# Substitutions in a nanobody against a PRD domain-containing protein

The target is a PRD domain-containing protein from Enterobacterales.

Target sequence: MVEQRLIILRQGGVIDQDIYDNMLDVVHDLENIWLIPVHNPQGEMALTHMASAFMRSRRGEQISPLDKIVLVKIEQSELYDQIVTIHHSLIEKFAVTLHPNEEGYLLVNLYGLMLSIEKD

Starting nanobody, numbered sequentially along the chain: ELQLVESGGGLVQAGGSLTVSCAASGFTLRFYIMGWSRQAPGKERELVAYIANGRSILYEDTVKGRFTISRDNAKNTLYLQMNSLKPEDTAMYYCARTMNRLFENSYWGQGTQVTVSG

Predicted structure:
Amino acid sequence: MVEQRLIILRQGGVIDQDIYDNMLDVVHDLENIWLIPVHNPQGEMALTHMASAFMRSRRGEQISPLDKIVLVKIEQSELYDQIVTIHHSLIEKFAVTLHPNEEGYLLVNLYGLMLSIEKD
Amino acid sequence: ELQLVESGGGLVQAGGSLTVSCAASGFTLRFYIMGWSRQAPGKERELVAYIANGRSILYEDTVKGRFTISRDNAKNTLYLQMNSLKPEDTAMYYCARTMNRLFENSYWGQGTQVTVSG
Repeated sequence: MVEQRLIILRQGGVIDQDIYDNMLDVVHDLENIWLIPVHNPQGEMALTHMASAFMRSRRGEQISPLDKIVLVKIEQSELYDQIVTIHHSLIEKFAVTLHPNEEGYLLVNLYGLMLSIEKD
Repeated sequence: ELQLVESGGGLVQAGGSLTVSCAASGFTLRFYIMGWSRQAPGKERELVAYIANGRSILYEDTVKGRFTISRDNAKNTLYLQMNSLKPEDTAMYYCARTMNRLFENSYWGQGTQVTVSG
């Protein structure tokens, strides 16, 4: 389960204790406030990515930004305002400032989670 | 343009049934938490029911077993089937769209009046 994956990352020193604690709050809010299911393979990938993004940001590591063509498509989606609202509510939990290049990928992950709800 | 239009309200005798509808336009209904609230004269607006993505449905305790919330994604329409109506169900019924279960920053329709006599 996603919590067990986060425990393994903390115990292996891949993520710091405060990042782990904040990620548990993220899991709780997505499931219980936003009603977005994350106890599934897609959620585990999205949340592991988010934890890693905050650790890269803490360490000053840079990644290439999301392709602007992909970002524009998400910005034009009817879901954009919703995923931005959720994203901001989640990142406010962290003392670490997320590197700007990470944000597009986190928005893509939220977009995918929302599209997969009641798929079919 | 975003719109929520309620309809189907009216006068019904106690013990009767009524269905109210909410036609949504300007957005895709299934991506949101949709709900019904009601406001009786001189009372605060109260949540009656919501339906979230997946199978998350909630009813206020006094309507459980009597009311059924549902939606038709193809018609982009939300429904509330009300059975075994009581005079205390008399209220203006409002459709709401929201992002979270706390109904923060909700969009509301103009409402439809349900009056239960007897």

All structures and outcomes here come from computed models of the interface, not from experiments.

## Step 1: M99H

Replacing Met99 in the binder's CDR3 with histidine gives a design that scores below the start. Methionine lies against Trp34, Gln82 and Thr85 on the target's helices, whereas histidine meets only Trp34 and Gln82. A short, polar ring probably follows this surface less well than a flexible, nonpolar chain. The starting design remains the current lead.

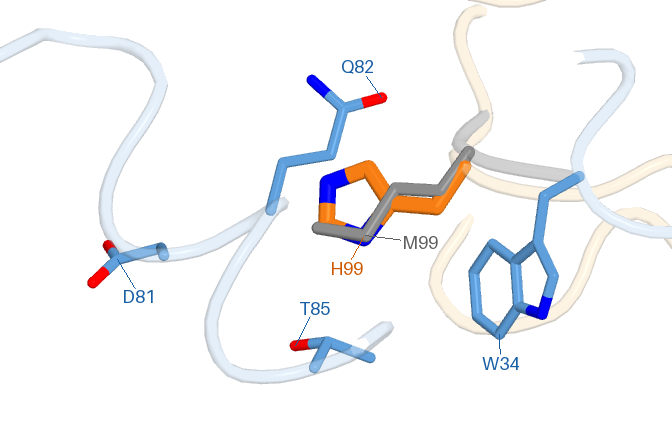
M99H beside target Trp34, Asp81, Gln82 and Thr85, with the old side chain in gray, the new one in orange and target residues in blue. These views use one predicted model apiece and draw its polar contacts as dashes; the discussion ignores those that don't recur across predictions.

## Step 2: M99Q

With glutamine at the same position, predicted binding is weaker. Glutamine is nearly as long as methionine, yet it loses target Trp34 and Thr85 and keeps only Gln82. Length alone thus seems insufficient, perhaps because an amide is a poorer partner than a thioether for the tryptophan ring. Met99 stays.

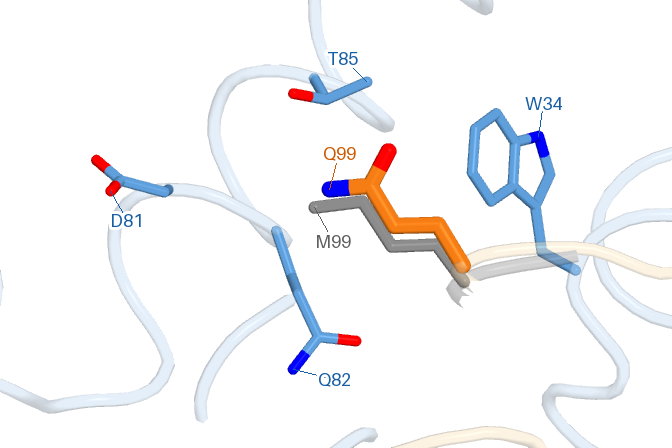
M99Q with target Trp34, Asp81, Gln82 and Thr85.

## Step 3: M99L

The M99L substitution ranks worse than the current lead and is dropped. Leucine preserves the nonpolar character of methionine but is branched and shorter. It cannot be placed reliably in the model, so its contacts offer no explanation, although the outcome suggests that hydrophobicity alone is not enough either.

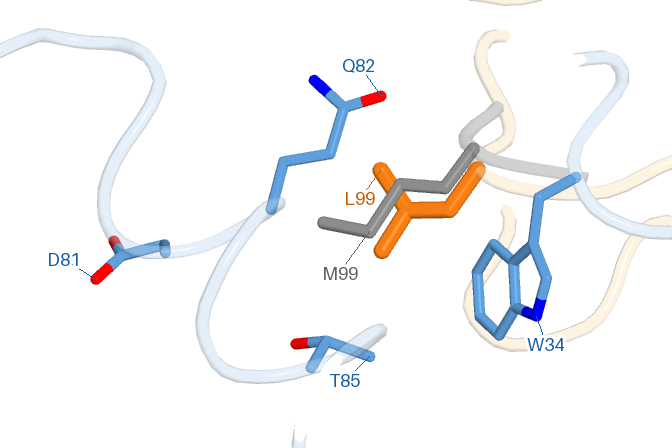
M99L near target Trp34, Asp81, Gln82 and Thr85.

## Step 4: F31L

In the binder's CDR1, F31L scores about level with the current lead. Phe31 rests on target Glu78, Leu79 and Leu115. Leucine exchanges Leu115 for Glu118 and makes a backbone hydrogen bond to target Gln82.

Elsewhere, the salt bridge to target Glu118 passes from binder Arg71 to Arg30, which gives up its hydrogen bond to the backbone of target Ile117, and binder Arg101 leaves target Leu35. These gains and losses may roughly cancel. Phe31 is retained.

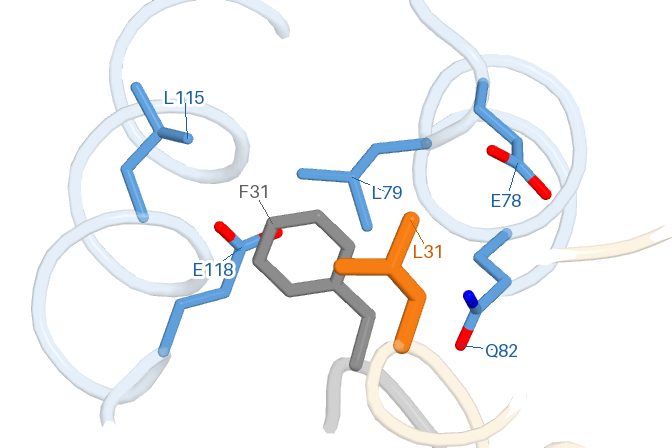
F31L among target Glu78, Leu79, Gln82, Leu115 and Glu118.

## Step 5: Y50K

Predicted binding weakens when Tyr50 in the binder's CDR2 becomes lysine. The tyrosine only grazes target Leu35, and the position of the lysine is uncertain. A charge beside that nonpolar side chain may be unfavorable, or the ring may help support the binder's own loops. The substitution is not kept.

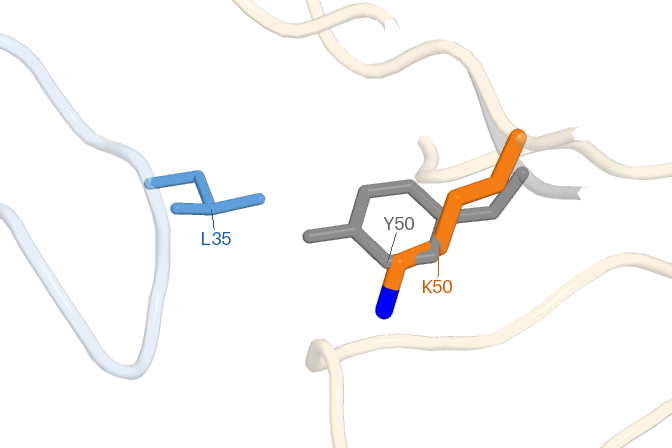
Y50K next to target Leu35.

## Step 6: I33G and Y50H

Combining I33G in CDR1 with Y50H in CDR2 yields a design that ranks far worse, leaving the current lead unchanged. Binder Ile33 sits against target Leu35, the residue that Tyr50 brushes. Glycine removes a side chain and histidine offers a smaller, more polar ring, so the pair plausibly strips nonpolar cover from Leu35. Neither new residue has a dependable modelled position, and their effects cannot be separated.

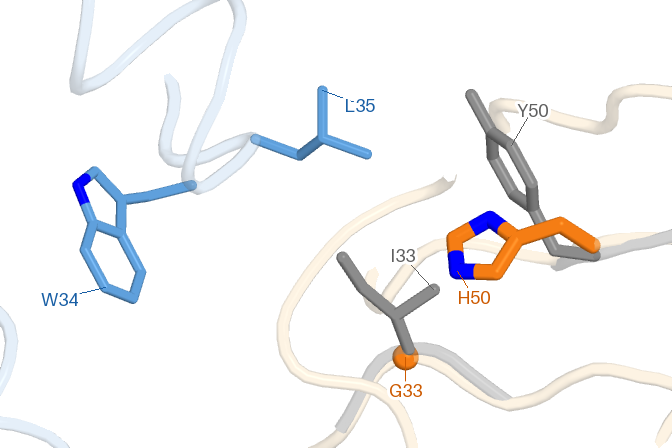
I33G and Y50H, laid onto the earlier design's pose, with target Trp34 and Leu35.

## Step 7: N100V

The CDR3 substitution N100V scores far below the current lead and is discarded. Although polar, binder Asn100 nestles against target Ile33 and Trp34. Valine might seem a natural match for these nonpolar neighbors, but the model finds no settled placement for it. Asparagine tolerates backbone conformations that valine disfavors, so the loop's shape may be at stake.

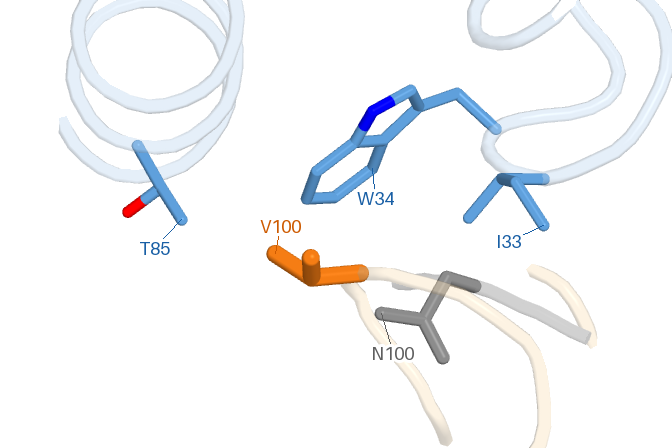
N100V, superimposed on the earlier design's pose, with target Ile33, Trp34 and Thr85.

## Step 8: I33P

Proline in place of binder Ile33 makes predicted binding much weaker. Isoleucine supplies a nonpolar contact with target Leu35, while the contacts of proline cannot be assigned with confidence. Because proline restricts the backbone and lacks an amide hydrogen, it may distort the end of CDR1 as well as shorten the reach toward Leu35. The binder keeps its isoleucine.

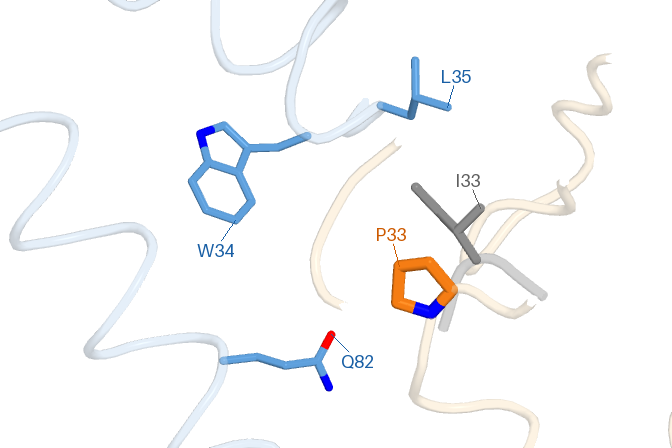
I33P with target Trp34, Leu35 and Gln82.

## Step 9: N100W

With N100W, the design ranks far worse than the current lead. No trustworthy arrangement emerges to replace the fit of asparagine against target Ile33 and Trp34. Since both a small and a large hydrophobic residue fare badly here, the compact, polar form of Asn100 probably matters more than added nonpolar surface. Asn100 stays.

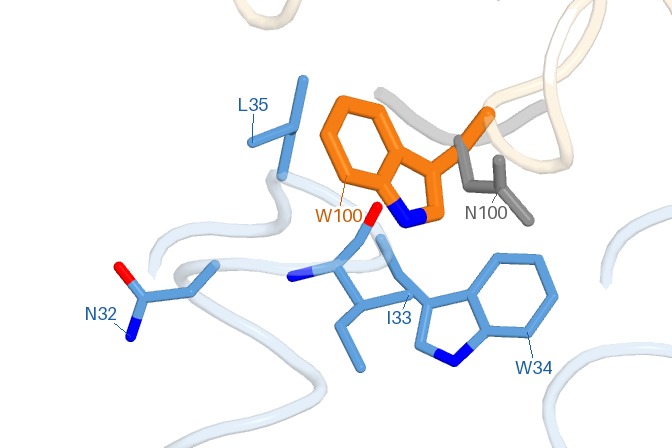
N100W alongside target Asn32, Ile33, Trp34 and Leu35.

## Step 10: Y32W

Changing Tyr32 in the binder's CDR1 to tryptophan produces a design that scores above the current lead. Both rings lean on target Gln82, so no new side-chain partner accounts for the gain. The broader indole may simply cover the glutamine more fully. Y32W is carried forward, and this design becomes the current lead.

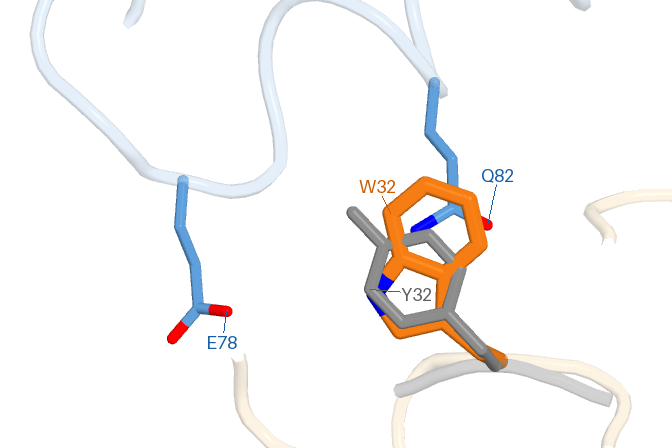
Y32W with target Glu78 and Gln82.

## Step 11: F31Y and W32F

Together, the CDR1 substitutions F31Y and W32F leave predicted binding much weaker, and neither is adopted. Tyr31 keeps the contacts with target Glu78, Leu79 and Leu115 but lacks the backbone hydrogen bond to Gln82 that Phe31 makes in the current lead. Phe32 lies against target Glu78 and Leu79 instead of Gln82, while binder Met99 gains target Asp81. The loss of this loop's hold on Gln82 is a likely cause, though it cannot be pinned on either substitution.

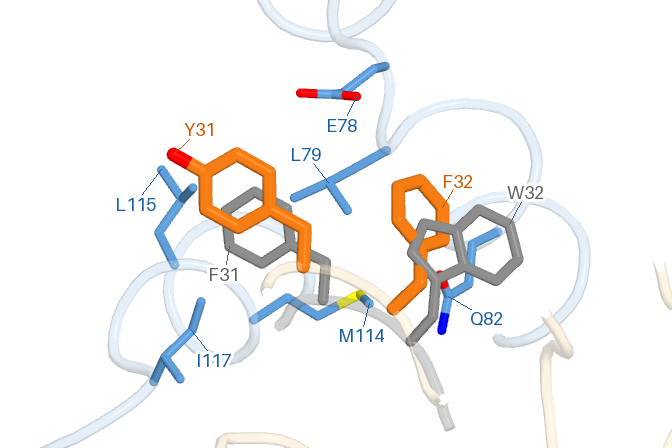
F31Y and W32F among target Glu78, Leu79, Gln82, Met114, Leu115 and Ile117.

## Step 12: M99L

Made again, now in the design containing Trp32, M99L ranks worse than the current lead. This time leucine touches the same target residues as methionine, namely Trp34, Gln82 and Thr85, but the backbone hydrogen bond from binder Phe31 to Gln82 disappears. A branched side chain may fit differently enough to disturb a neighboring loop that shares Gln82. Met99 is retained.

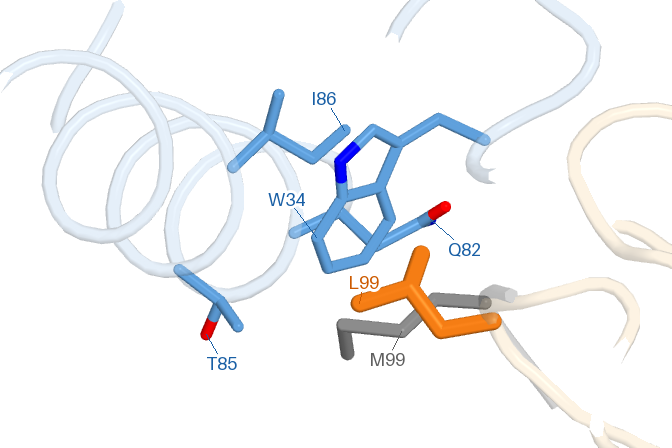
M99L beside target Trp34, Gln82, Thr85 and Ile86.

## Step 13: F31H and R55G

Pairing F31H in CDR1 with R55G in CDR2 strengthens predicted binding. His31 preserves the contacts with target Glu78 and Leu79 and the backbone hydrogen bond to Gln82. It trades Leu115 for Glu118, to which it also forms a hydrogen bond, something a phenyl ring cannot do. Arg55 only skims target Asp120, and glycine makes no lasting contact. In CDR3, Arg101 gains target Asn32 and Leu102 gains target Ile33.

The bond to Glu118 is an attractive explanation, but glycine could also relax CDR2, and neither substitution is tested alone. Both pass into the current lead.

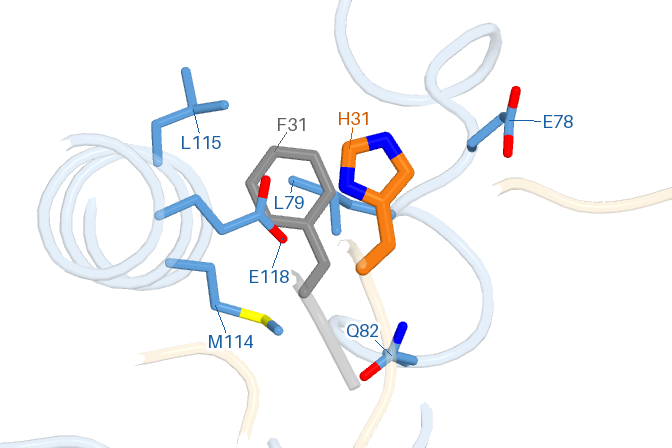
F31H with target Glu78, Leu79, Gln82, Met114, Leu115 and Glu118.

## Step 14: H31R and R101N

A design carrying H31R in CDR1 and R101N in CDR3 scores far below the current lead and is set aside. Arg31 forms salt bridges with target Glu78 and Glu118. Asn101 keeps the main-chain hydrogen bond with target Ile33 and bonds to the backbone of Asn32, but lacks the contact that Arg101 makes with Leu35. The binder also shifts on the target, and its Asn53 loses target Ile117. Complementary charges evidently do not guarantee a gain, though either substitution could be responsible.

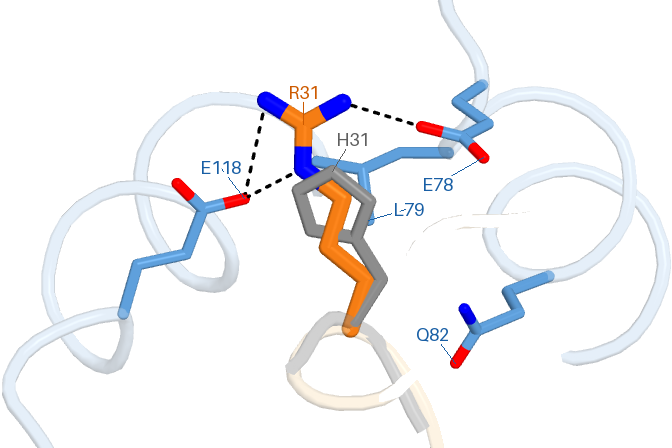
H31R near target Glu78, Leu79, Gln82 and Glu118.

## Step 15: N53R

In CDR2, N53R ranks better than the current lead. Binder Asn53 touches only target Ile117 at this stage. Arginine keeps that contact, adds Met114, and forms hydrogen bonds to Gln82 and the backbone of Trp34. Its long aliphatic stem appears to suit the nonpolar helix surface while its tip reaches acceptors beyond the range of asparagine. That seems to outweigh the loss of contact between binder Leu102 and target Ile33. Arg53 joins the current lead.

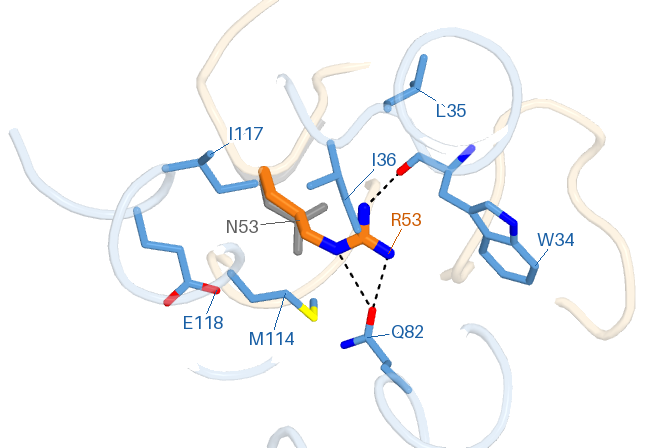
N53R amid target Trp34, Leu35, Ile36, Gln82, Met114, Ile117 and Glu118.

## Step 16: H31R and R101M

When H31R is combined with R101M, predicted binding is far weaker. Arg31 again pairs with target Glu78 and Glu118. Met101 retains target Leu35 and the main-chain hydrogen bond with Ile33, but loses the packing against Ile33 and the hydrogen bond to the backbone of Asn32. Keeping Leu35 is therefore not enough to rescue the design. As in step 14, the cost may lie in introducing Arg31, removing Arg101 or both, and the current lead stands.

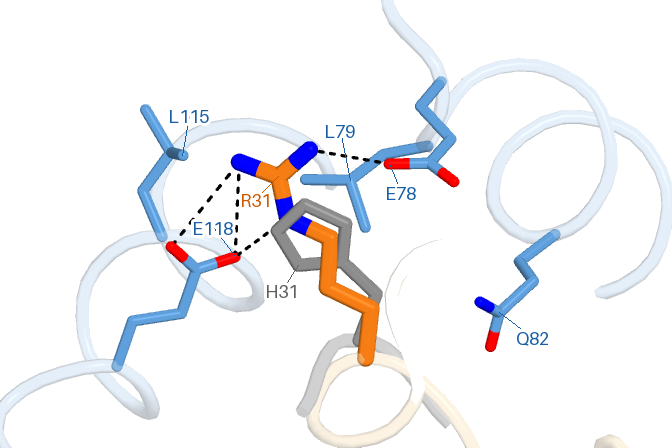
H31R with target Glu78, Leu79, Gln82, Leu115 and Glu118.

## Step 17: M99S

Serine at binder position 99 scores far below methionine and is not kept. It still meets target Trp34 and Gln82 but loses Thr85. The binder settles into a different position, and its Arg53 parts from target Ile117. Together with the other substitutions here, this suggests that the long, unbranched, nonpolar Met99 helps seat the wider interface.

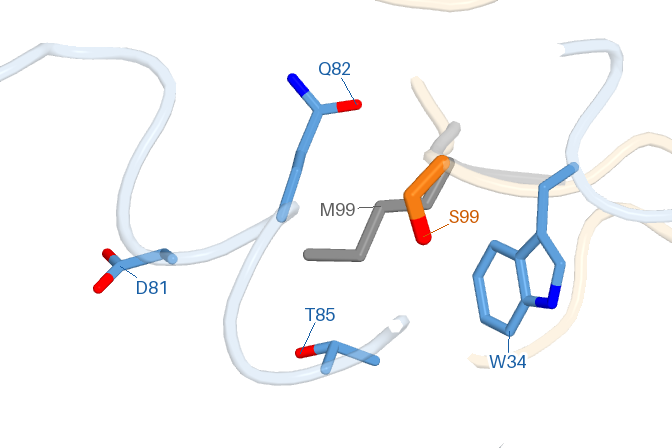
M99S beside target Trp34, Asp81, Gln82 and Thr85.

## Step 18: H31Y and I33Y

Introducing H31Y and I33Y into CDR1 gives a design that ranks far worse, so the current lead is unchanged. Tyr31 holds on to target Glu78, Leu79 and Gln82 but loses Glu118 altogether. Tyr33 still meets target Leu35, yet binder Tyr50 and Arg101 no longer do, which suggests crowding by the larger ring. Binder Leu102 regains target Ile33, while binder Arg30 comes up against the like-charged target Lys119. The share of each substitution in the decline is unresolved.

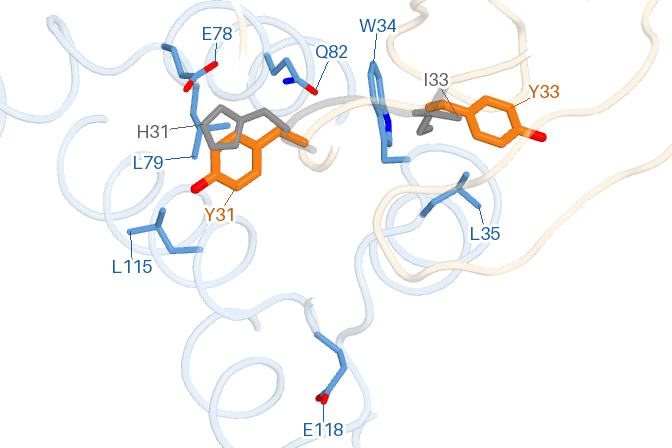
H31Y and I33Y with target Trp34, Leu35, Glu78, Leu79, Gln82, Leu115 and Glu118.

## The final design and what the target favors

The best design is that of step 15, which carries F31H, Y32W, N53R and R55G. It ranks far better than the start, and its interface is predicted with confidence.

Final sequence: ELQLVESGGGLVQAGGSLTVSCAASGFTLRHWIMGWSRQAPGKERELVAYIARGGSILYEDTVKGRFTISRDNAKNTLYLQMNSLKPEDTAMYYCARTMNRLFENSYWGQGTQVTVSG

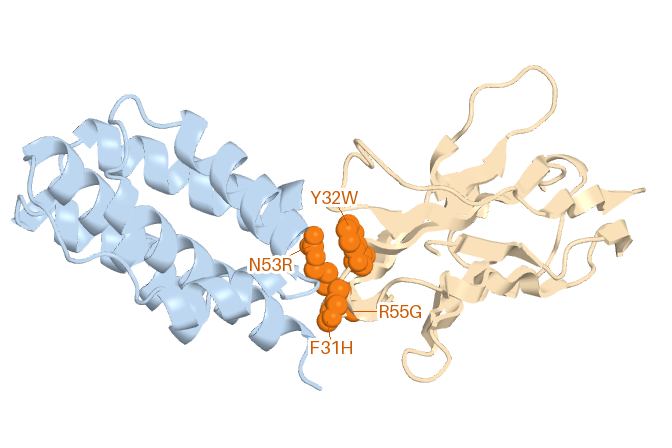
The whole final complex, with the target in pale blue, the binder in pale orange and side chains that differ from the start as orange spheres.

The predictions favor a binder that surrounds target Gln82 from all three CDRs. A broad aromatic ring suits position 32, and arginine at 53 combines hydrogen bonding with nonpolar contact to target Met114 and Ile117. At 99, methionine spans target Trp34, Gln82 and Thr85 and outranks every alternative tried. Histidine at 31, favored in company with Gly55, links target Gln82 and Glu118, while binder Thr28, never varied, forms hydrogen bonds to target Glu78.

Along the target stretch from Asn32 to Leu35, the models favor the original residues. Binder Ile33, Tyr50 and Ala52 give Leu35 a largely nonpolar surround, the compact Asn100 fits against target Ile33 and Trp34, and Arg101 bonds to the target backbone.

The predictions argue against polar or branched residues at 99, valine or tryptophan at 100, proline at 33 and lysine at 50. Arginine or tyrosine at 31, glycine or tyrosine at 33 and replacement of Arg101 also look unfavorable, although that evidence comes only from paired substitutions.